# Side-chain substitutions in a minibinder against an Enterobacter monooxygenase family protein

The surface this binder covers combines helices with a stretch of β-sheet, and mixes aromatic and aliphatic side chains with charged ones. It belongs to an antibiotic biosynthesis monooxygenase family protein from Enterobacter cancerogenus. The binder is an 88-residue minibinder with three helices. All structures here are computed, so every effect on binding is a prediction rather than a measurement.

Target sequence: MIAVLFEAKADPAHQARYLQFAATLKPLLADVDGFIDIERFQSLTTDGKILSLSWWRDEDAVRSWKQNLCHKAAQAEGRESIFTCYRIRVAQVVREYSSETRGHTDV

Starting binder: SPEEEAAYSRRDSEEAMLLYLDIEMVVMRSGESYSARELRRSFRRLRRRASRLARRSKLRKSRRRFRRLRAALDEMIASLEAEIAAQQ

A model of the two together, with the target as the first chain:
């Protein structure tokens, strides 16, 4: 299972617009093969900083995502420099523990 | 043929993912200092791509998926047009 951690800093004046558009897109993710889930978090320490955390089945499922980002970064240098405003980390889950309810699912 | 249908399905799924990712990039920029007019231009370009993919697709499932992407773009464009009008 693969986590994609996308960090971005929103202008507070435009955060509502971003959240509205993100909500419009979320249902379309259900059709993406290998997509599991996505959630967005706001930083408690850095105003306007948002983490988009998405979960993917495997690296093949995220490959087109990485390819597109690298391609757009190469084309957009100086005009749309996505990597100067964002950071993306792709991580493999090596272990998972759950605090799920006491007892019943283990039988 | 089943082989041709499988090839169309893989191609259409890849194109849909690439289009979604391009839309996501513009959505992320919408939280920054980009103007409503700049964002509308970008979404209109992606909308034309969604329409072209919907017209070219041989599979009903793929055409529905591209139309859903286009509908989401139309919704975001309409919101930006309202914002631009309010700046008058």
């Amino acid at each position: 299972m693969i986590a994609v951690l996308f960090e971005a800093k929103a202008d507070p004046a435009h955060q509502a617009r971003y959240l509205q558009f993100a909500a419009t897109l979320k249902p379309l993710l259900a059709d993406v093969d290998g997509f599991i889930d996505i959630e967005r978090f706001q930083s408690l320490t850095t105003d306007g900083k948002i983490l988009s955390l998405s979960w993917w089945r495997d690296e093949d499922a995220v490959r087109s995502w990485k390819q597109n980002l690298c391609h757009k970064a190469a084309q957009a240098e100086g005009r749309e420099s996505i990597f100067t405003c964002y950071r993306i980390r792709v991580a493999q889950v090596v272990r998972e523990y759950s605090s799920e309810t006491r007892g019943h699912t283990d039988v | 043929s089943p082989e041709e249908e499988a090839a169309y399905s893989r191609r259409d799924s890849e194109e849909a993912m690439l289009l979604y990712l391009d839309i996501e990039m513009v959505v992320m920029r919408s939280g920054e200092s980009y103007s409503a007019r700049e964002l509308r231009r970008s979404f209109r370009r992606l909308r034309r791509r969604a329409s072209r993919l919907a017209r070219r697709s041989k599979l009903r499932k793929s055409r529905r998926r591209f139309r859903r992407l286009r509908a989401a773009l139309d919704e975001m464009i309409a919101s930006l047009e309202a914002e631009i009008a309010a700046q008058q």

Each candidate is built from, and compared with, the best design so far, called the reference. Substitutions always refer to the binder.

## L69Y

Leu69, on the binder's third helix, only grazes target Leu28. With tyrosine in its place, the candidate is predicted to bind better. The larger ring rests against Leu28 and probably fills space that leucine leaves open, although contacts also change elsewhere. L69Y is carried forward.

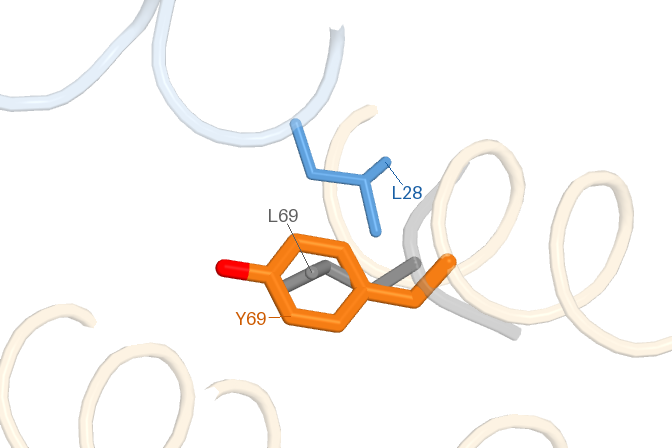
L69Y beside target Leu28, with the old side chain in gray, the new one in orange and target residues in blue. These views use one predicted model apiece and draw its polar contacts as dashes; the discussion ignores those that don't recur across predictions.

## R29W/E32D

Binder Arg29 forms a salt bridge with target Glu80 and leans on Ile82, while binder Glu32 has a backbone hydrogen bond to target His14. Substituting both leaves predicted binding about the same.

In a shifted pose, Trp29 meets target Ala76 and Phe83, and Asp32 keeps the backbone bond while also touching Phe83. New packing may offset the lost salt bridge, but the two effects cannot be separated. The reference stays.

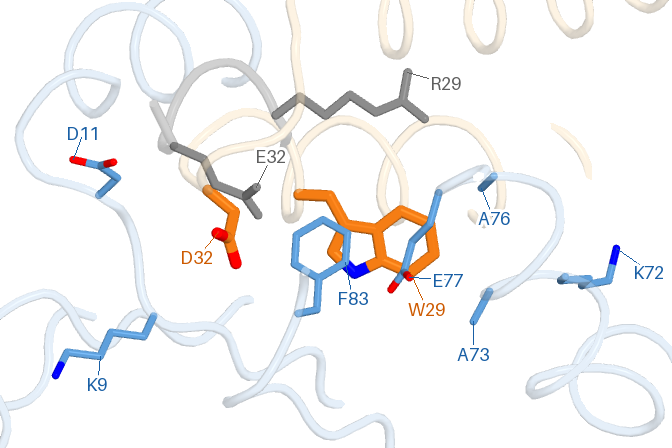
R29W/E32D among target residues including Lys9, Asp11, Ala76 and Phe83.

## R65L

Arg65, on the binder's third helix, lies against target Asp31 without forming a salt bridge. Leucine here comes out ahead in the prediction.

Leu65 still touches Asp31, but the pose shifts: binder Met17 reaches target Trp56 and Ala61, and binder Leu18 meets target Trp65. The benefit may come from this reseating of the first helix more than from any local contact. R65L joins the reference.

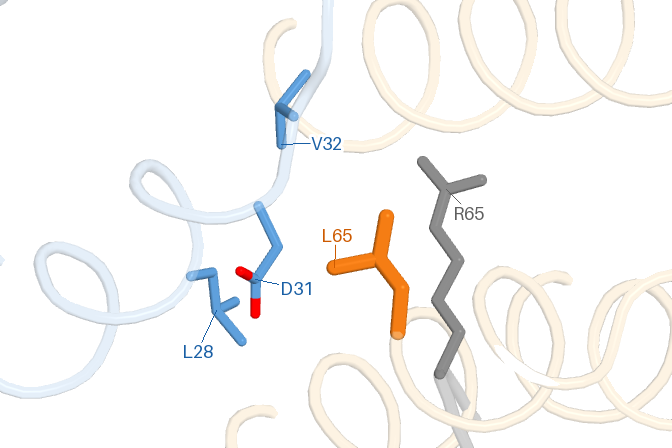
R65L with target Leu28, Asp31 and Val32.

## S13Y

Ser13, on the binder's first helix, makes only glancing contact with target Asp33. The tyrosine candidate is predicted to bind far worse.

Tyr13 reaches target Val32, but binder Leu18, Tyr20 and Leu21 lose their respective contacts with target Trp65, Trp56 and Val4. A bulky ring at the edge plausibly disturbs the helix's more central packing. Serine stays.

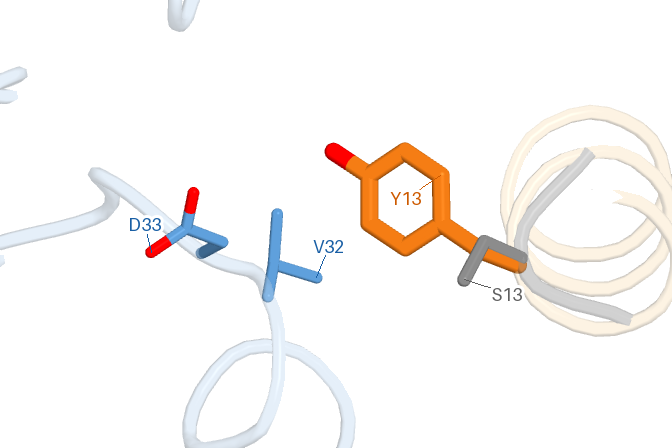
S13Y near target Val32 and Asp33, with the old binder overlaid on the new pose.

## E32G

In the current reference, Glu32 in the binder's loop touches target Ala8 and hydrogen-bonds to the backbone of target Lys9. Changing it to glycine puts the candidate behind in the prediction.

Those contacts give way to a backbone hydrogen bond with target His14, and the pose shifts, taking binder Met17 off target Trp56 and Ala61. Glycine may leave the loop too flexible to position the adjoining helix. Glu32 is retained.

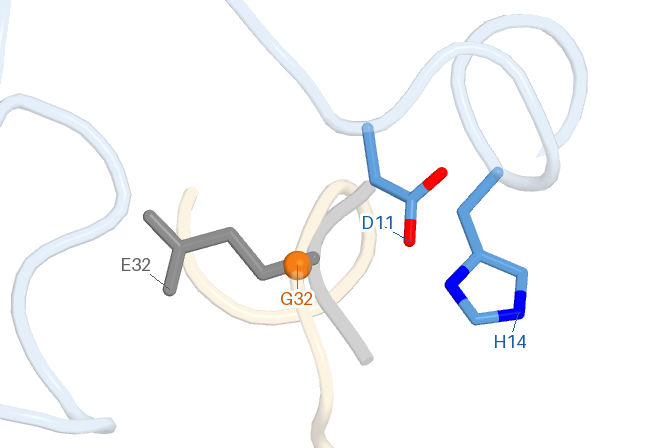
E32G near target Asp11 and His14, with the old binder superimposed on the new pose.

## M17I/S79I

Binder Met17 sits against target Trp56, Ala61 and Val62, and binder Ser79 touches target Phe21. With isoleucine at both positions, the design is predicted to bind better.

Ile17 contacts target Trp56, Asp58 and Ala61, while Ile79 spans target Gln20 and Phe21. Binder Leu21 also gains target Phe6. Closer nonpolar packing is a reasonable explanation, though neither substitution can be credited alone. Both are carried forward.

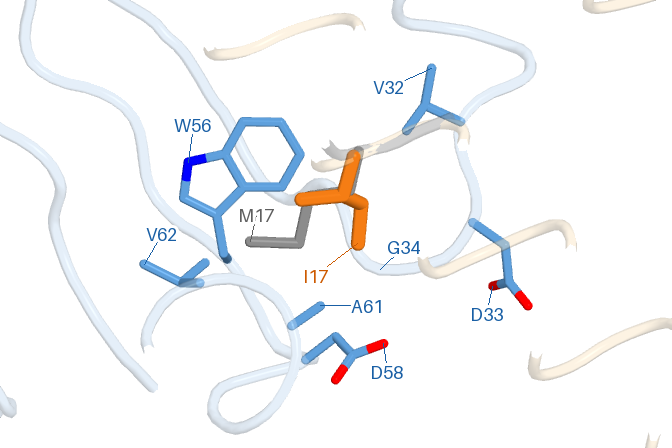
M17I among target residues including Trp56, Asp58, Ala61 and Val62.

## Y20L/L65F

Binder Tyr20 nestles among target Leu25, Leu29 and Trp56, while binder Leu65 touches target Asp31. This pair of substitutions comes out behind in the prediction.

Leu20 trades target Leu25 for Val32, and Phe65 moves onto target Leu28 and Val32. Meanwhile, binder Tyr69 loses Val32, and binder Glu75 loses its hydrogen bond to target Thr24. Crowding around Val32 may displace the third helix, but either substitution could be responsible. Neither is kept.

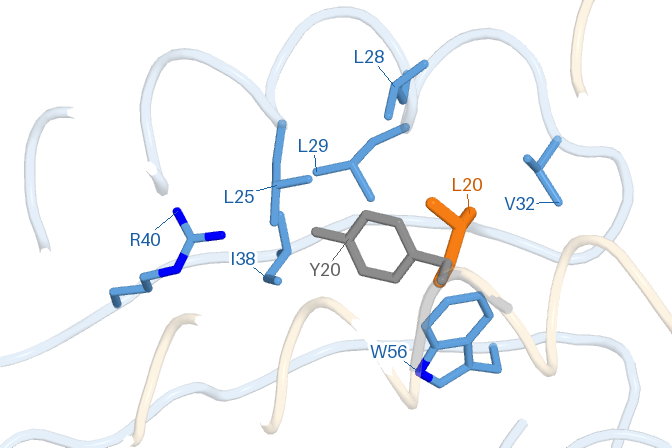
Y20L with target residues including Leu25, Leu29, Val32 and Trp56.

## M28E

Met28 reaches from the binder's first helix to target Tyr18 and the strand residues Phe6, Ile50, Leu51 and Ser52. Glutamate falls far behind in the prediction.

The new contacts look attractive: Glu28 hydrogen-bonds to target Tyr18 and Ser52 and forms a salt bridge with Arg40. However, it gives up Ile50 and Leu51, and binder Leu21 loses target Val4 and Phe6. The polar bonds probably cannot repay the lost packing and the cost of stripping water from a carboxylate. Methionine stays.

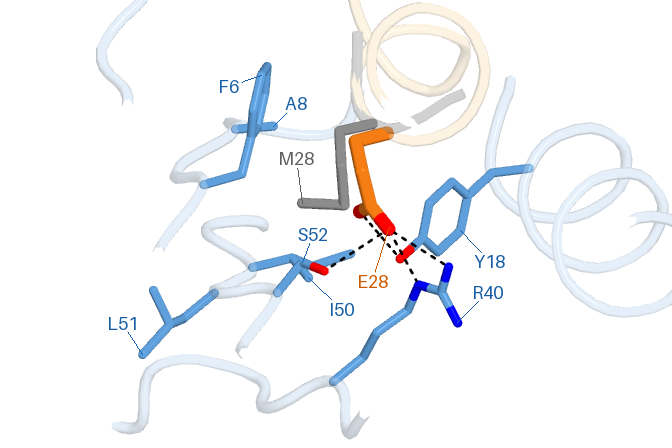
M28E with target residues including Phe6, Tyr18, Arg40 and Ser52.

## R49Q

Arg49, on the binder's second helix, has no lasting contact with the target. Predicted binding is essentially unchanged with glutamine. Gln49 finds no steady partner either, as expected for a position outside the interface, and the reference stands.

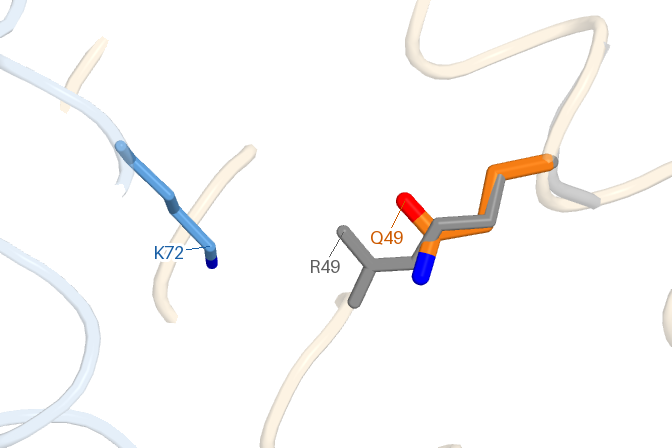
R49Q shown with target Lys72.

## R68W

Binder Arg68 hydrogen-bonds to the backbone of target Pro27 and forms a salt bridge with target Asp31. Tryptophan comes out about level in the prediction. Its ring lies against target Pro27 and Leu28, so nonpolar contact seems to compensate for the polar bonds. The reference keeps arginine.

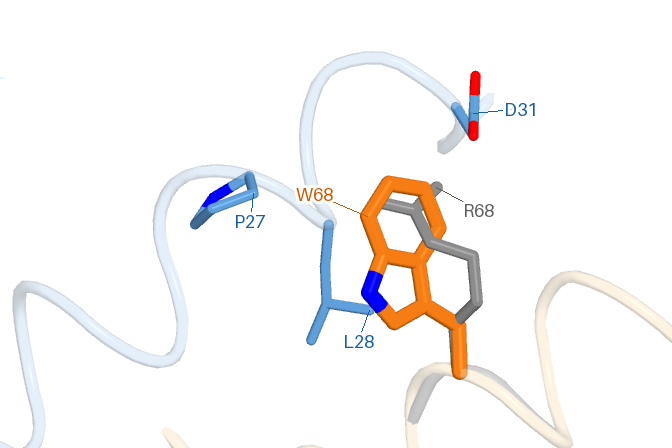
R68W beside target Pro27, Leu28 and Asp31.

## E24M

Glu24, on the binder's first helix, touches target Phe6, pairs with the charge of Arg40 and hydrogen-bonds to Ser52. With methionine, the candidate is predicted to bind far worse.

Met24 contacts target Leu25 instead, and the pose shifts, costing binder Ile17 and Leu18 some of their packing. The carboxylate likely holds the helix in register by satisfying polar groups on the target's sheet, which methionine cannot do. Glu24 remains.

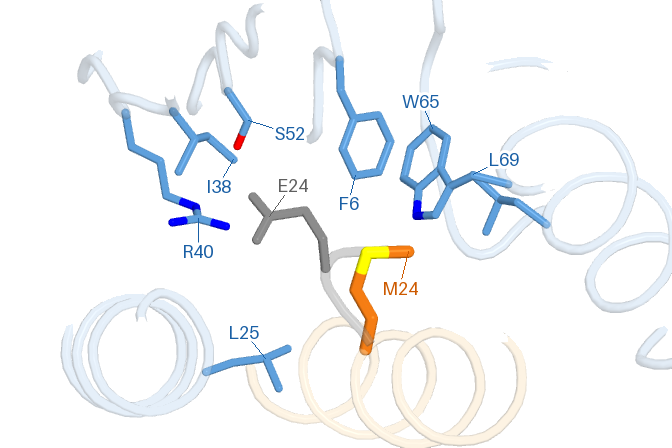
E24M with target residues including Phe6, Leu25, Arg40 and Ser52.

## F43Y

Phe43, on the binder's second helix, rests against target Phe21. Tyrosine makes no appreciable difference to predicted binding. The ring contact survives, with some rearrangement elsewhere, and the added hydroxyl appears to contribute little. The substitution is not carried forward.

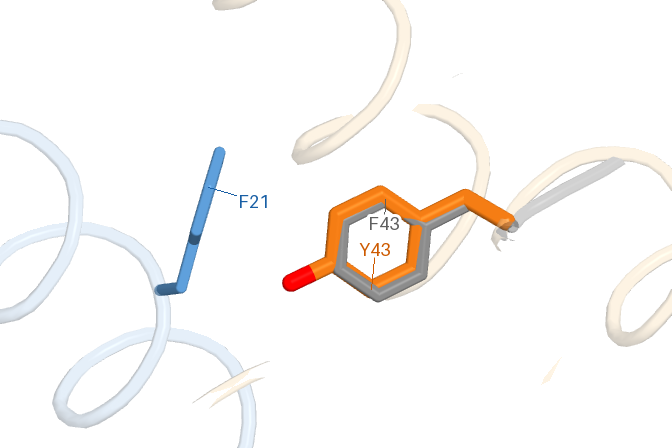
F43Y next to target Phe21.

## L21M/I79S

Binder Leu21 fits among target Val4, Phe6, Trp56 and Trp65, and binder Ile79 covers target Gln20 and Phe21. Introducing methionine at the first position and restoring serine at the second gives a design that is predicted to bind worse.

Met21 loses Phe6, while Ser79 still touches Phe21 and now hydrogen-bonds to Gln20. Reduced nonpolar contact at either site could account for the result. Both substitutions are dropped.

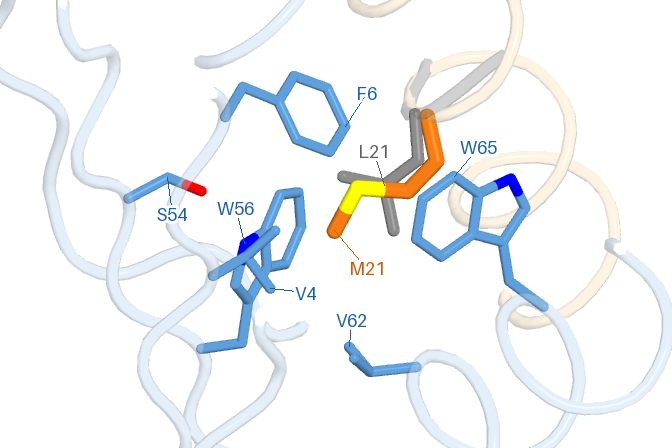
L21M among target residues including Val4, Phe6, Trp56 and Trp65.

## E83D

Glu83, near the end of the binder's third helix, forms a salt bridge with target Arg17. The aspartate candidate is about even with the reference in the prediction. The shorter side chain has no steady target contact, which suggests that this peripheral bridge is worth little. The reference is unchanged.

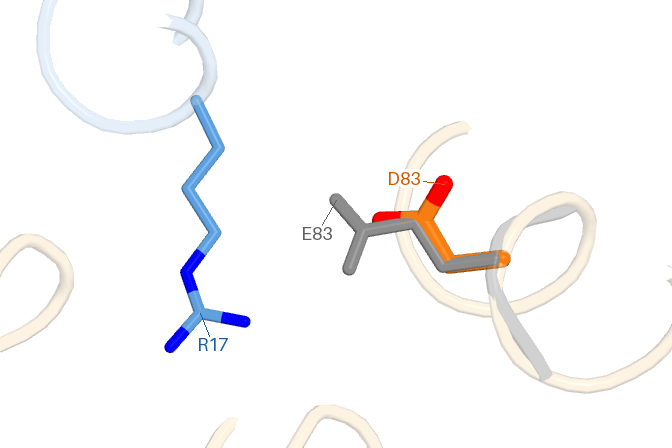
E83D with target Arg17.

## E14G

Glu14, on the binder's first helix, just brushes target Ala61 and Ser64. Predicted binding holds about steady with glycine, which stays in marginal contact with Ala61. Glycine generally destabilizes helices, but no clear penalty appears here, perhaps because there is so little contact to lose. Glu14 stays.

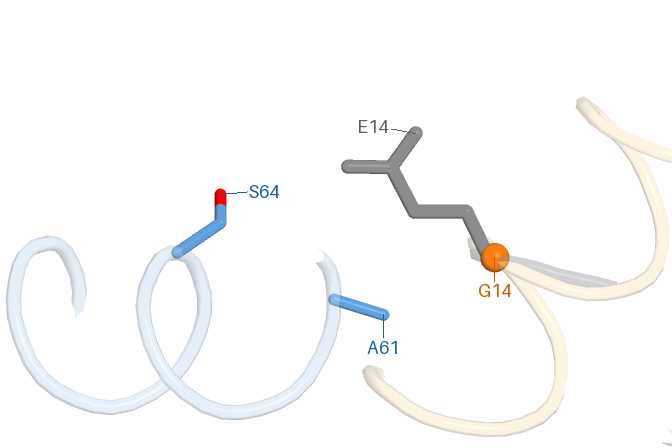
E14G near target Ala61 and Ser64.

## L21F/Y34L

Binder Leu21 contacts target Val4, Phe6, Trp56 and Trp65. Tyr34, in the binder's loop, has a backbone hydrogen bond to target Arg17 and leans on Ile82. Together, the substitutions come out behind in the prediction.

Phe21 loses Phe6, Leu34 only skims Arg17, and binder Tyr20 comes off target Trp56. The larger ring may fit poorly, or the loop may lose its support, and this pair cannot tell those apart. Neither substitution is kept.

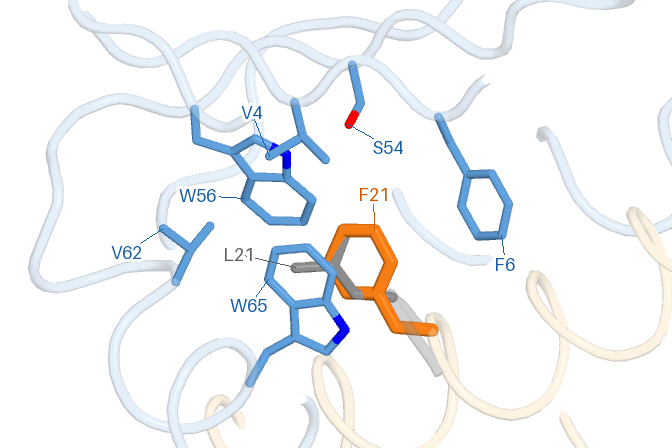
L21F among target residues including Val4, Phe6, Trp56 and Trp65.

## The best design: M17I/R65L/L69Y/S79I

The reference carrying these substitutions is the best of the series and is predicted to bind far better than the starting binder.

Final sequence: SPEEEAAYSRRDSEEAILLYLDIEMVVMRSGESYSARELRRSFRRLRRRASRLARRSKLRKSRRLFRRYRAALDEMIAILEAEIAAQQ

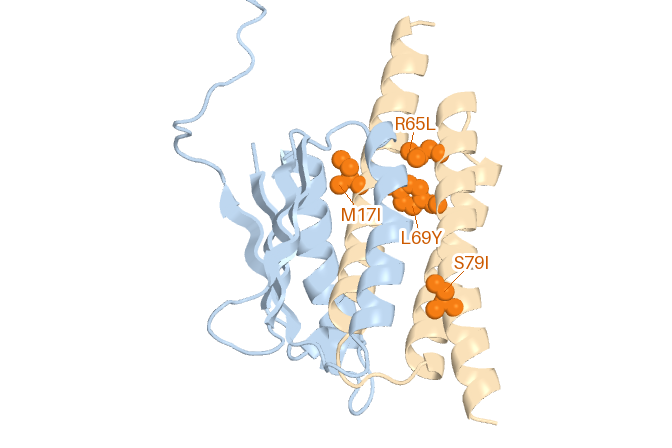
The whole final complex, with the target in pale blue, the binder in pale orange and the side chains that differ from the start as orange spheres.

## What this target wants from a binder

The predictions favor a mostly nonpolar face on the first helix. Binder Ile17, Tyr20 and Leu21 gather around target Trp56, while binder Leu21, Met25 and Met28 meet target Phe6. Leucine looks the safest choice at position 21, although both alternatives come with a second substitution.

Charge needs precise placement. The models favor glutamate at binder position 24, facing target Arg40 and Ser52, but nonpolar methionine one turn away at position 28. Giving either position the other's side chain is predicted to weaken binding greatly, even when a new salt bridge forms.

On the third helix, the predictions favor leucine at position 65 and tyrosine at 69, the latter against target Leu28 and Val32. Isoleucine at 79, beside target Phe21, is favored jointly with isoleucine at 17. Binder positions 14, 43, 49, 68 and 83 tolerate the replacements tried.

The predictions argue against a bulky ring at binder position 13 and glycine at loop position 32. More generally, they disfavor gaining a local contact at the expense of the first helix's fit against the target's sheet.